# Swapping side chains in a minibinder against a DUF3168 protein

The target is a DUF3168 domain-containing protein from Pseudomonadota.

Target sequence: MIPPVYSLLSTPAVTALVGTRIWQDEADAQPAGDYIVWSLLTAVPENNLSQLPPGDKCSISVDVFAETEQRRQKITQAARAAIEAHGYVLNLQSLGRETDTRLWRMSFDADLFYHR

Starting binder: SIEEAIELAKRLIEDPKNRELGEELLSLIRSLLSEAKDEDARYDLSRAAFFIEALVKNQKIIESGRASPSNLISPEQAKKMRKIALENLREANQ

The two are predicted to dock like this:
């Protein structure tokens, strides 16, 4: 089961900053503004369970891309707050500014617990 | 009993660096989960175990002295997680 990460991240605080620009694995080629990309790192495979657990766990990677360092910070804080309602954040890293796009990038991982 | 887990969770809130207390709580939650049959209670116990396990692992990393600060659960986040775990245990007890 793929976790509902888009819904978990789409809080009012996050959407006020990035709108609907929250994508799995890859953003649009020319995003209209600042955005978030997330990727699945681990999930419990359904065919490995002898008994279905009452909830599901997963680990994701989250990247924030923004035109200014200030907006990167605000978006990262909003995304962390959204995640911390359902899990916790790890491995927060400032990745500086991308050479190709010149966008400021922040990366972090999160472990999530969610209702199937 | 779930009441015992609730008391351990309260103690962990007051003594958050006590890894042994966290491990005792985690073991008790897992034991309760193995016996629970009500699906709502099983969900609540599983969610509590998820947070307590993370806190125990985080405290082990802190005690090792080798972690980068970016690899740790923040103190503010950990405080929320302890409270969420207690809430889940109370829900399981209803």

All structures and binding effects here are computed, with none measured in the lab.

## S46L/A54Y/N71E

The binder with S46L/A54Y/N71E should bind far less avidly than the starting design, which remains the current lead. Before the swaps, binder Ser46 rests on target Phe113, Ala54 sits against target Tyr88, and Asn71 only grazes the surface. The mutant cannot be placed reliably on the target. Larger side chains may crowd the interface, but no single swap can be blamed.

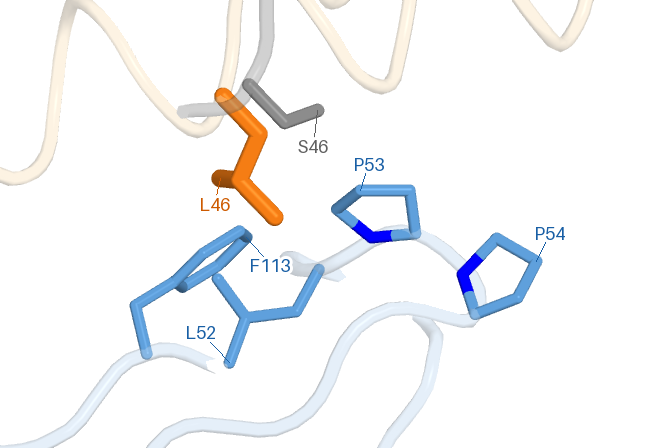
S46L beside target Pro54 and Phe113, with the old side chain gray, the new one orange and target residues blue. Only one of the repeated predictions is pictured each time, with dashes for its possible hydrogen bonds; the description keeps to bonds found in a majority of the models.

## Q77R

Introduced into the current lead, Q77R produces a large predicted loss in binding. Gln77, on the binder's fourth helix, lies against target Glu84 and Tyr88 and hydrogen-bonds to the backbone of Val89. Arginine might seem a natural partner for Glu84, yet no dependable complex emerges. Its longer side chain probably fits this backbone-facing spot poorly.

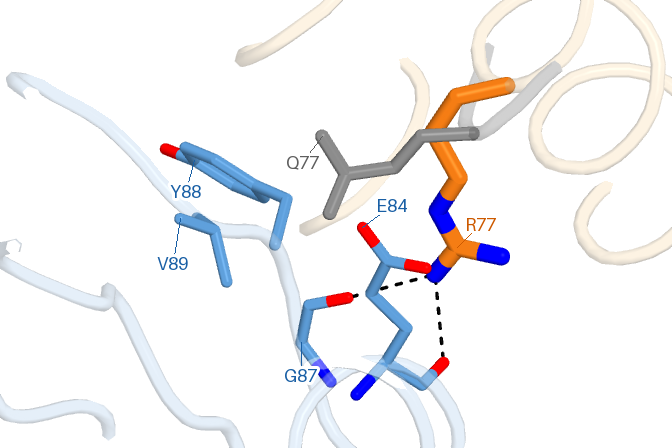
Q77R near target Glu84, Tyr88 and Val89.

## F50Y

With F50Y, the predicted hold is neither tighter nor looser. Binder Phe50, on the third helix, nestles among target Lys57, Gly87, Tyr88, Asp111, Leu112 and Phe113. Tyrosine keeps these neighbors and hydrogen-bonds to Asp111, while binder Ser46 loses touch with Phe113. The new bonds may only repay the cost of taking a hydroxyl out of water. Phe50 stays.

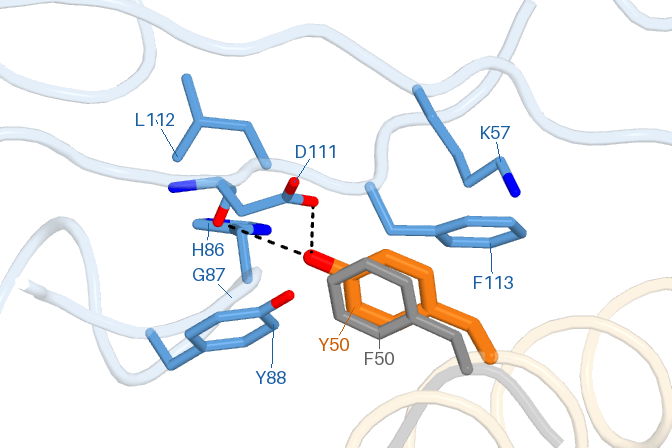
F50Y among target Lys57, Tyr88, Asp111 and Phe113.

## F50G

The F50G mutant should bind much more weakly than the current lead. Glycine removes the ring behind the binder's broadest set of contacts, and the model finds no convincing arrangement for the pair. An emptied pocket is the likely cause, and glycine's flexibility may also weaken the helix.

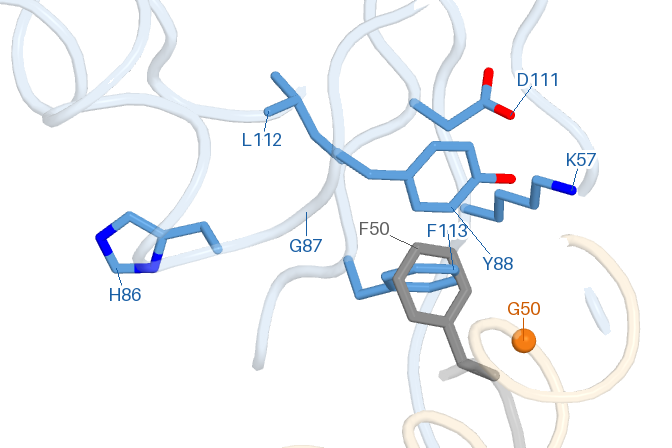
F50G with target Gly87, Tyr88, Leu112 and Phe113.

## S46A

S46A brings a predicted gain in binding and becomes the current lead. Where serine meets only target Phe113, alanine also touches Pro54. Both neighbors offer nonpolar surfaces that plausibly suit a methyl group, and alanine favors a helix more than serine does.

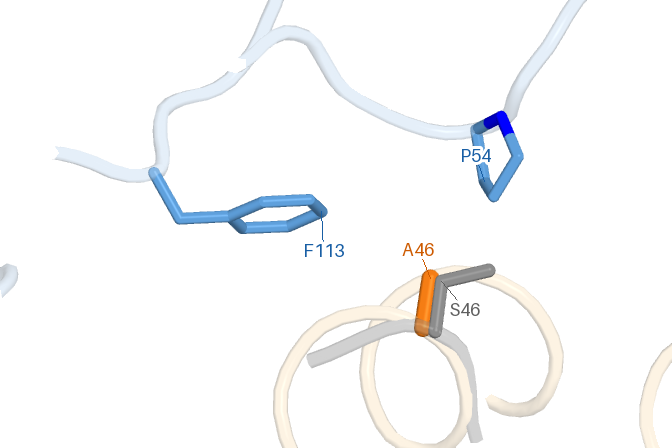
S46A with target Pro54 and Phe113.

## A46Y/I73V/S74D

The change is A46Y/I73V/S74D, and the predicted hold is looser. Binder Tyr46 extends alanine's contacts to target Pro53, Val73 keeps isoleucine's contact with Tyr88, and Asp74 turns a faint touch on target Arg80 into a salt bridge. Elsewhere, binder Phe51 gains Tyr88 and Tyr43 loses Gly55. These contacts do not explain the decline, and the current lead stands.

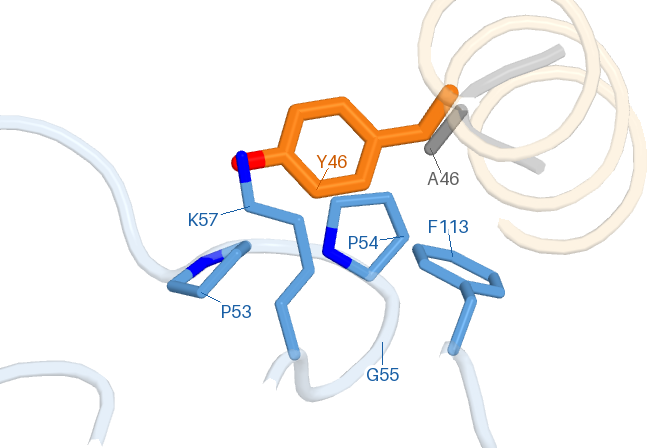
A46Y near target Pro53, Pro54 and Phe113.

## A54I/N71H/Q77H

The binder carrying A54I/N71H/Q77H is expected to bind far less avidly. The swaps put a branched side chain against target Tyr88, alter a peripheral loop residue, and replace the amide that bonds to target Val89. No trustworthy placement results. Position 77 is a suspect after Q77R, though crowding at binder position 54 could also contribute.

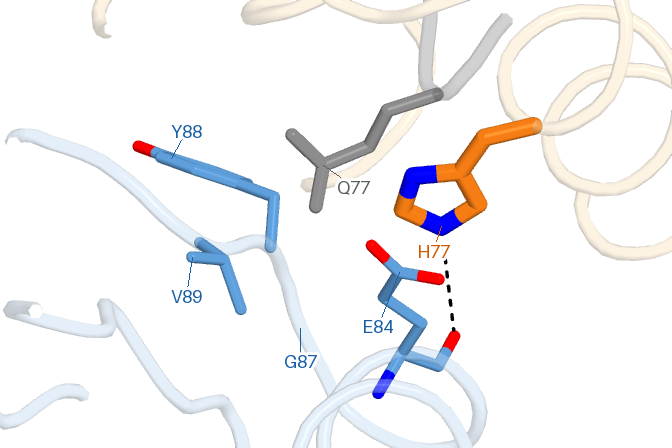
Q77H beside target Glu84, Tyr88 and Val89.

## F50L/F51L/L72Y

In the current lead, F50L/F51L/L72Y causes a steep predicted loss in binding. The binder gives up its pocket-filling Phe50 and the neighboring Phe51, which covers target Gly87, while Leu72 only brushes target Leu90 to begin with. The mutant's position is unresolved. Leucine is hydrophobic too, so ring size and flatness may matter, although the swaps are not separated.

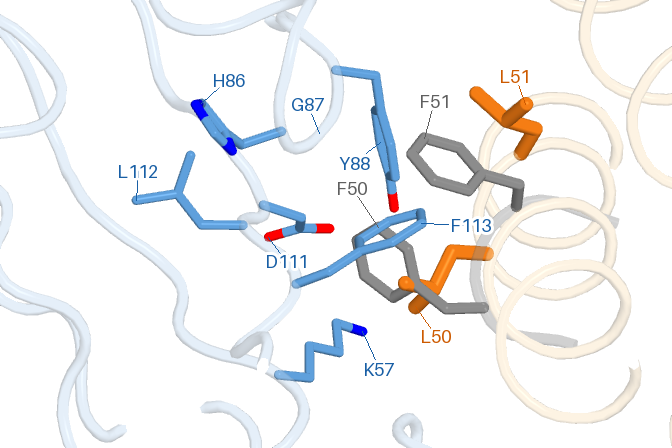
F50L/F51L with target Gly87, Tyr88 and Phe113.

## R47Y/A54M

R47Y/A54M makes the predicted hold much looser. Binder Arg47 normally lies along target Phe113 and hydrogen-bonds to the backbone of Ala85, a pairing tyrosine may struggle to reproduce. Methionine meanwhile adds bulk against target Tyr88. Without a reliable complex, either explanation remains open.

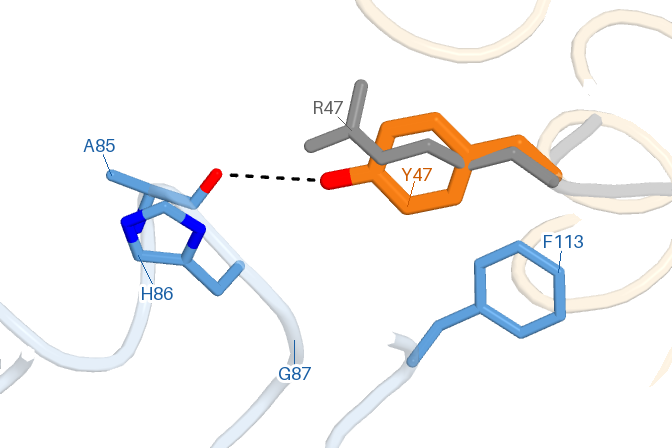
R47Y near target Ala85, His86 and Phe113.

## S70N

The S70N mutant should bind about as avidly as the current lead. This binder loop residue hydrogen-bonds to target Asn91, backbone to backbone, before and after the swap. Such a bond needs no particular side chain, which may explain the indifference. Serine stays for now.

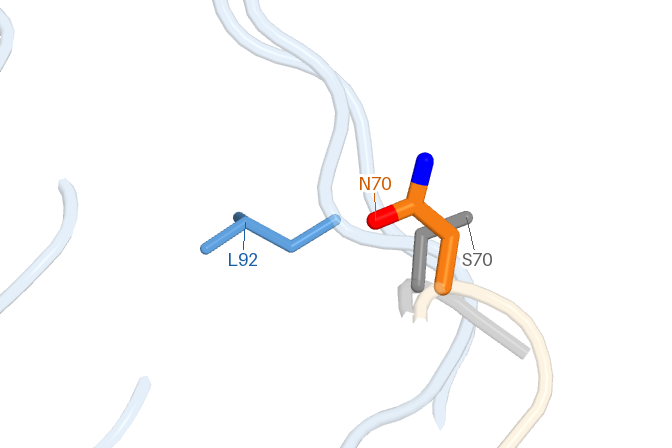
S70N beside target Leu92.

## A46V/Q77N

Adding A46V/Q77N improves predicted binding, and both swaps carry forward. Binder Val46 keeps target Phe113 and trades Pro54 for Leu52. Asn77 preserves the bond to the target's Val89 backbone, adds one to Gly87 and touches Glu84, suggesting that a shorter amide fits well.

Binder Tyr43 also shifts from target Pro54 and Gly55 toward the chain's end, bonding to the backbones of Tyr114 and Arg116, and binder Arg42 leaves Pro54. The gain cannot be assigned to either swap alone.

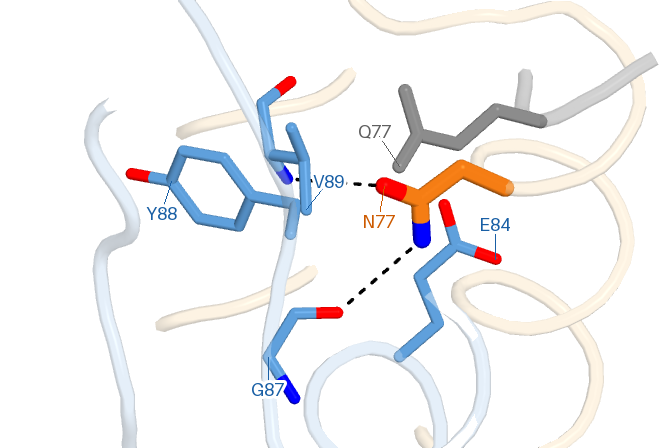
Q77N with target Glu84, Gly87, Tyr88 and Val89.

## Y43F/V46Q/I61K

With Y43F/V46Q/I61K, the modelled hold is tighter, making this the current lead. Lacking a hydroxyl, binder Phe43 gives up the bonds at the target's tail and settles against Pro54, Gly55, Phe113 and His115. Gln46 leaves target Leu52, keeps Phe113 and hydrogen-bonds to the Gly55 backbone. Position 61 has no consistent target contact with either residue.

Binder Arg42 regains target Pro54 and Phe50 picks up Gly87, while Arg47 and Phe51 shed some contacts. A nonpolar ring beside a backbone-binding amide may suit this loop, but the swaps share the credit.

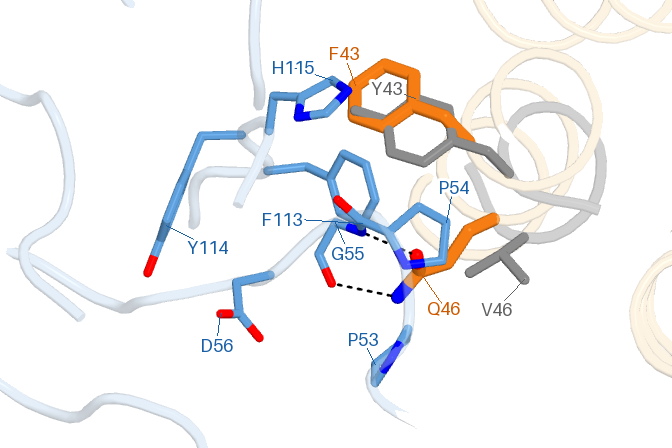
Y43F/V46Q near target Pro54, Gly55, Phe113 and His115.

## L72K

The binder with L72K should bind less avidly, so leucine stays. Leu72 skims target Leu90, and lysine likewise only skims Val89 and Leu90. A charge beside nonpolar residues could be unfavorable, but such faint contacts explain little.

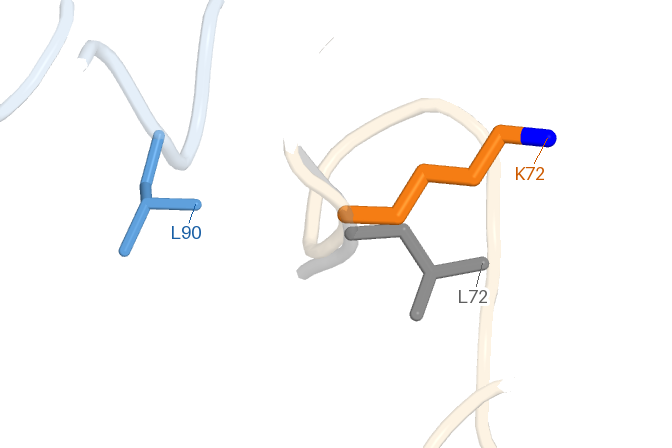
L72K beside target Leu90.

## R47F/I73L

Introduced together, R47F/I73L produces a large predicted drop in binding. Phenylalanine cannot make the binder arginine's hydrogen bond to target Ala85, and leucine reshapes the loop's contact with target Tyr88. The model cannot settle on a complex. The echo of R47Y points toward Arg47, though neither mutant changes it alone.

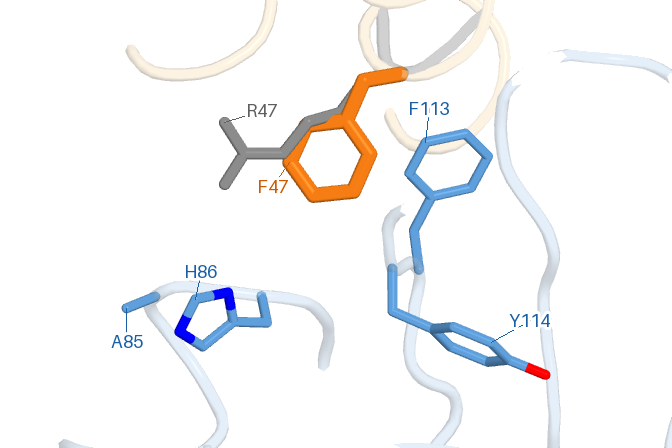
R47F laid onto the earlier design's pose, near target Ala85 and Phe113.

## R42Q/S70N/N71Q

The swaps are R42Q/S70N/N71Q, and the predicted hold is tighter. Binder Gln42 keeps arginine's contact with target Pro54, which binder Glu39 now joins. Asn70 retains the backbone bond to target Asn91, rests against that residue and bonds to the Leu92 backbone. Gln71 stays peripheral. Since S70N alone made no clear difference earlier, the gain may depend on its companions or on the intervening swaps. All three enter the current lead.

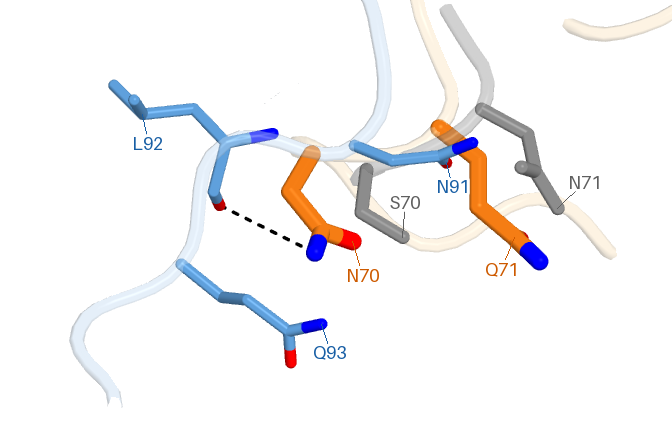
S70N/N71Q beside target Asn91, Leu92 and Gln93.

## Q46Y/A54F/N77Y

The Q46Y/A54F/N77Y mutant should bind far less avidly than the current lead. It replaces the binder amides that bond to target Gly55 and Val89 with rings, and puts another ring against target Tyr88. No credible placement remains. Lost hydrogen bonds and crowding are both plausible causes.

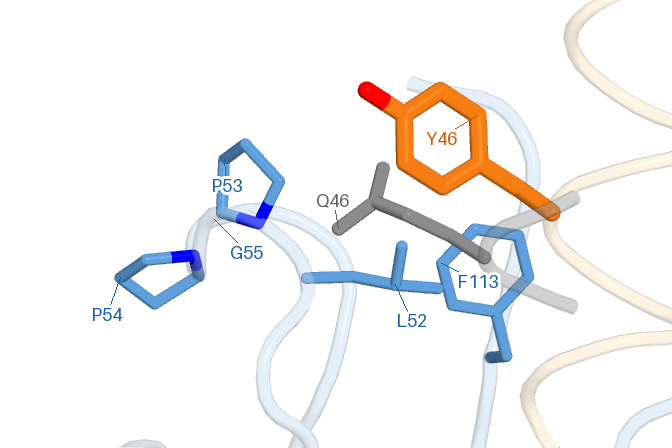
Q46Y near target Pro54, Gly55 and Phe113.

## L72K in the current lead

This time, L72K produces no net change in predicted binding, and leucine is kept. Both side chains make only glancing contact with target Val89 and Leu90. The earlier penalty therefore seems to depend on the surrounding sequence or on variation in the predictions.

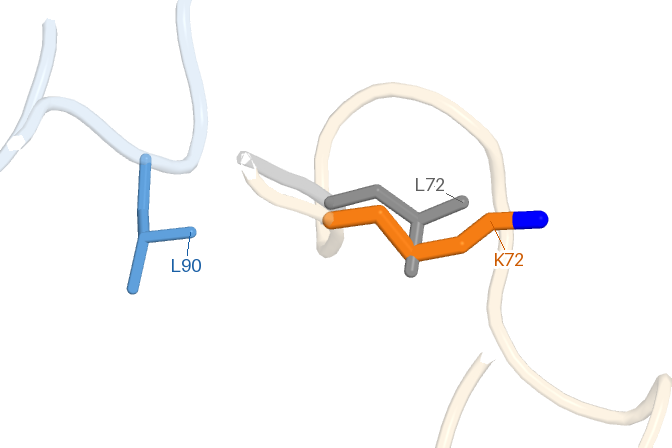
L72K next to target Leu90.

## What this target wants from a binder

The best design carries R42Q/Y43F/S46Q/I61K/S70N/N71Q/Q77N. It has a confidently modelled interface and is predicted to bind far better than the starting design.

Final binder: SIEEAIELAKRLIEDPKNRELGEELLSLIRSLLSEAKDEDAQFDLQRAAFFIEALVKNQKKIESGRASPNQLISPENAKKMRKIALENLREANQ

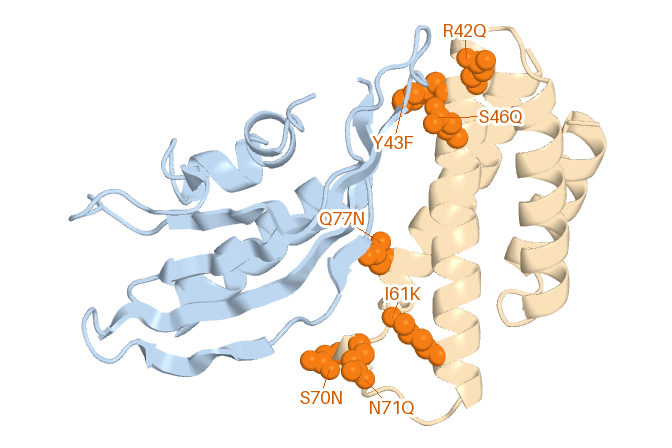
The final complex, with the target pale blue, the binder pale orange and side chains that differ from the start as orange spheres.

The predictions favor an aromatic ring at binder position 50, phenylalanine or tyrosine, in the pocket around target Tyr88 and Phe113. Nearby, the favored design lays Phe43 against target Pro54 and His115 and Phe51 over Gly87.

They also favor polar groups that reach the target's backbone: binder Gln46 to Gly55, Arg47 to Ala85, Asn77 to Val89, and the loop at position 70 to Asn91 and Leu92. Position 46 accommodates alanine and valine too, while position 77 seems to need an amide. Around target Tyr88, the design keeps a small Ala54 alongside Ile73 and Met81, and binder Lys80 forms a salt bridge with target Glu84.

The clearest things to avoid are glycine at binder position 50 and arginine at 77. Larger residues at 54 and rings at 46, 47 or 77 appear only in mutants predicted to bind worse, though always alongside other swaps.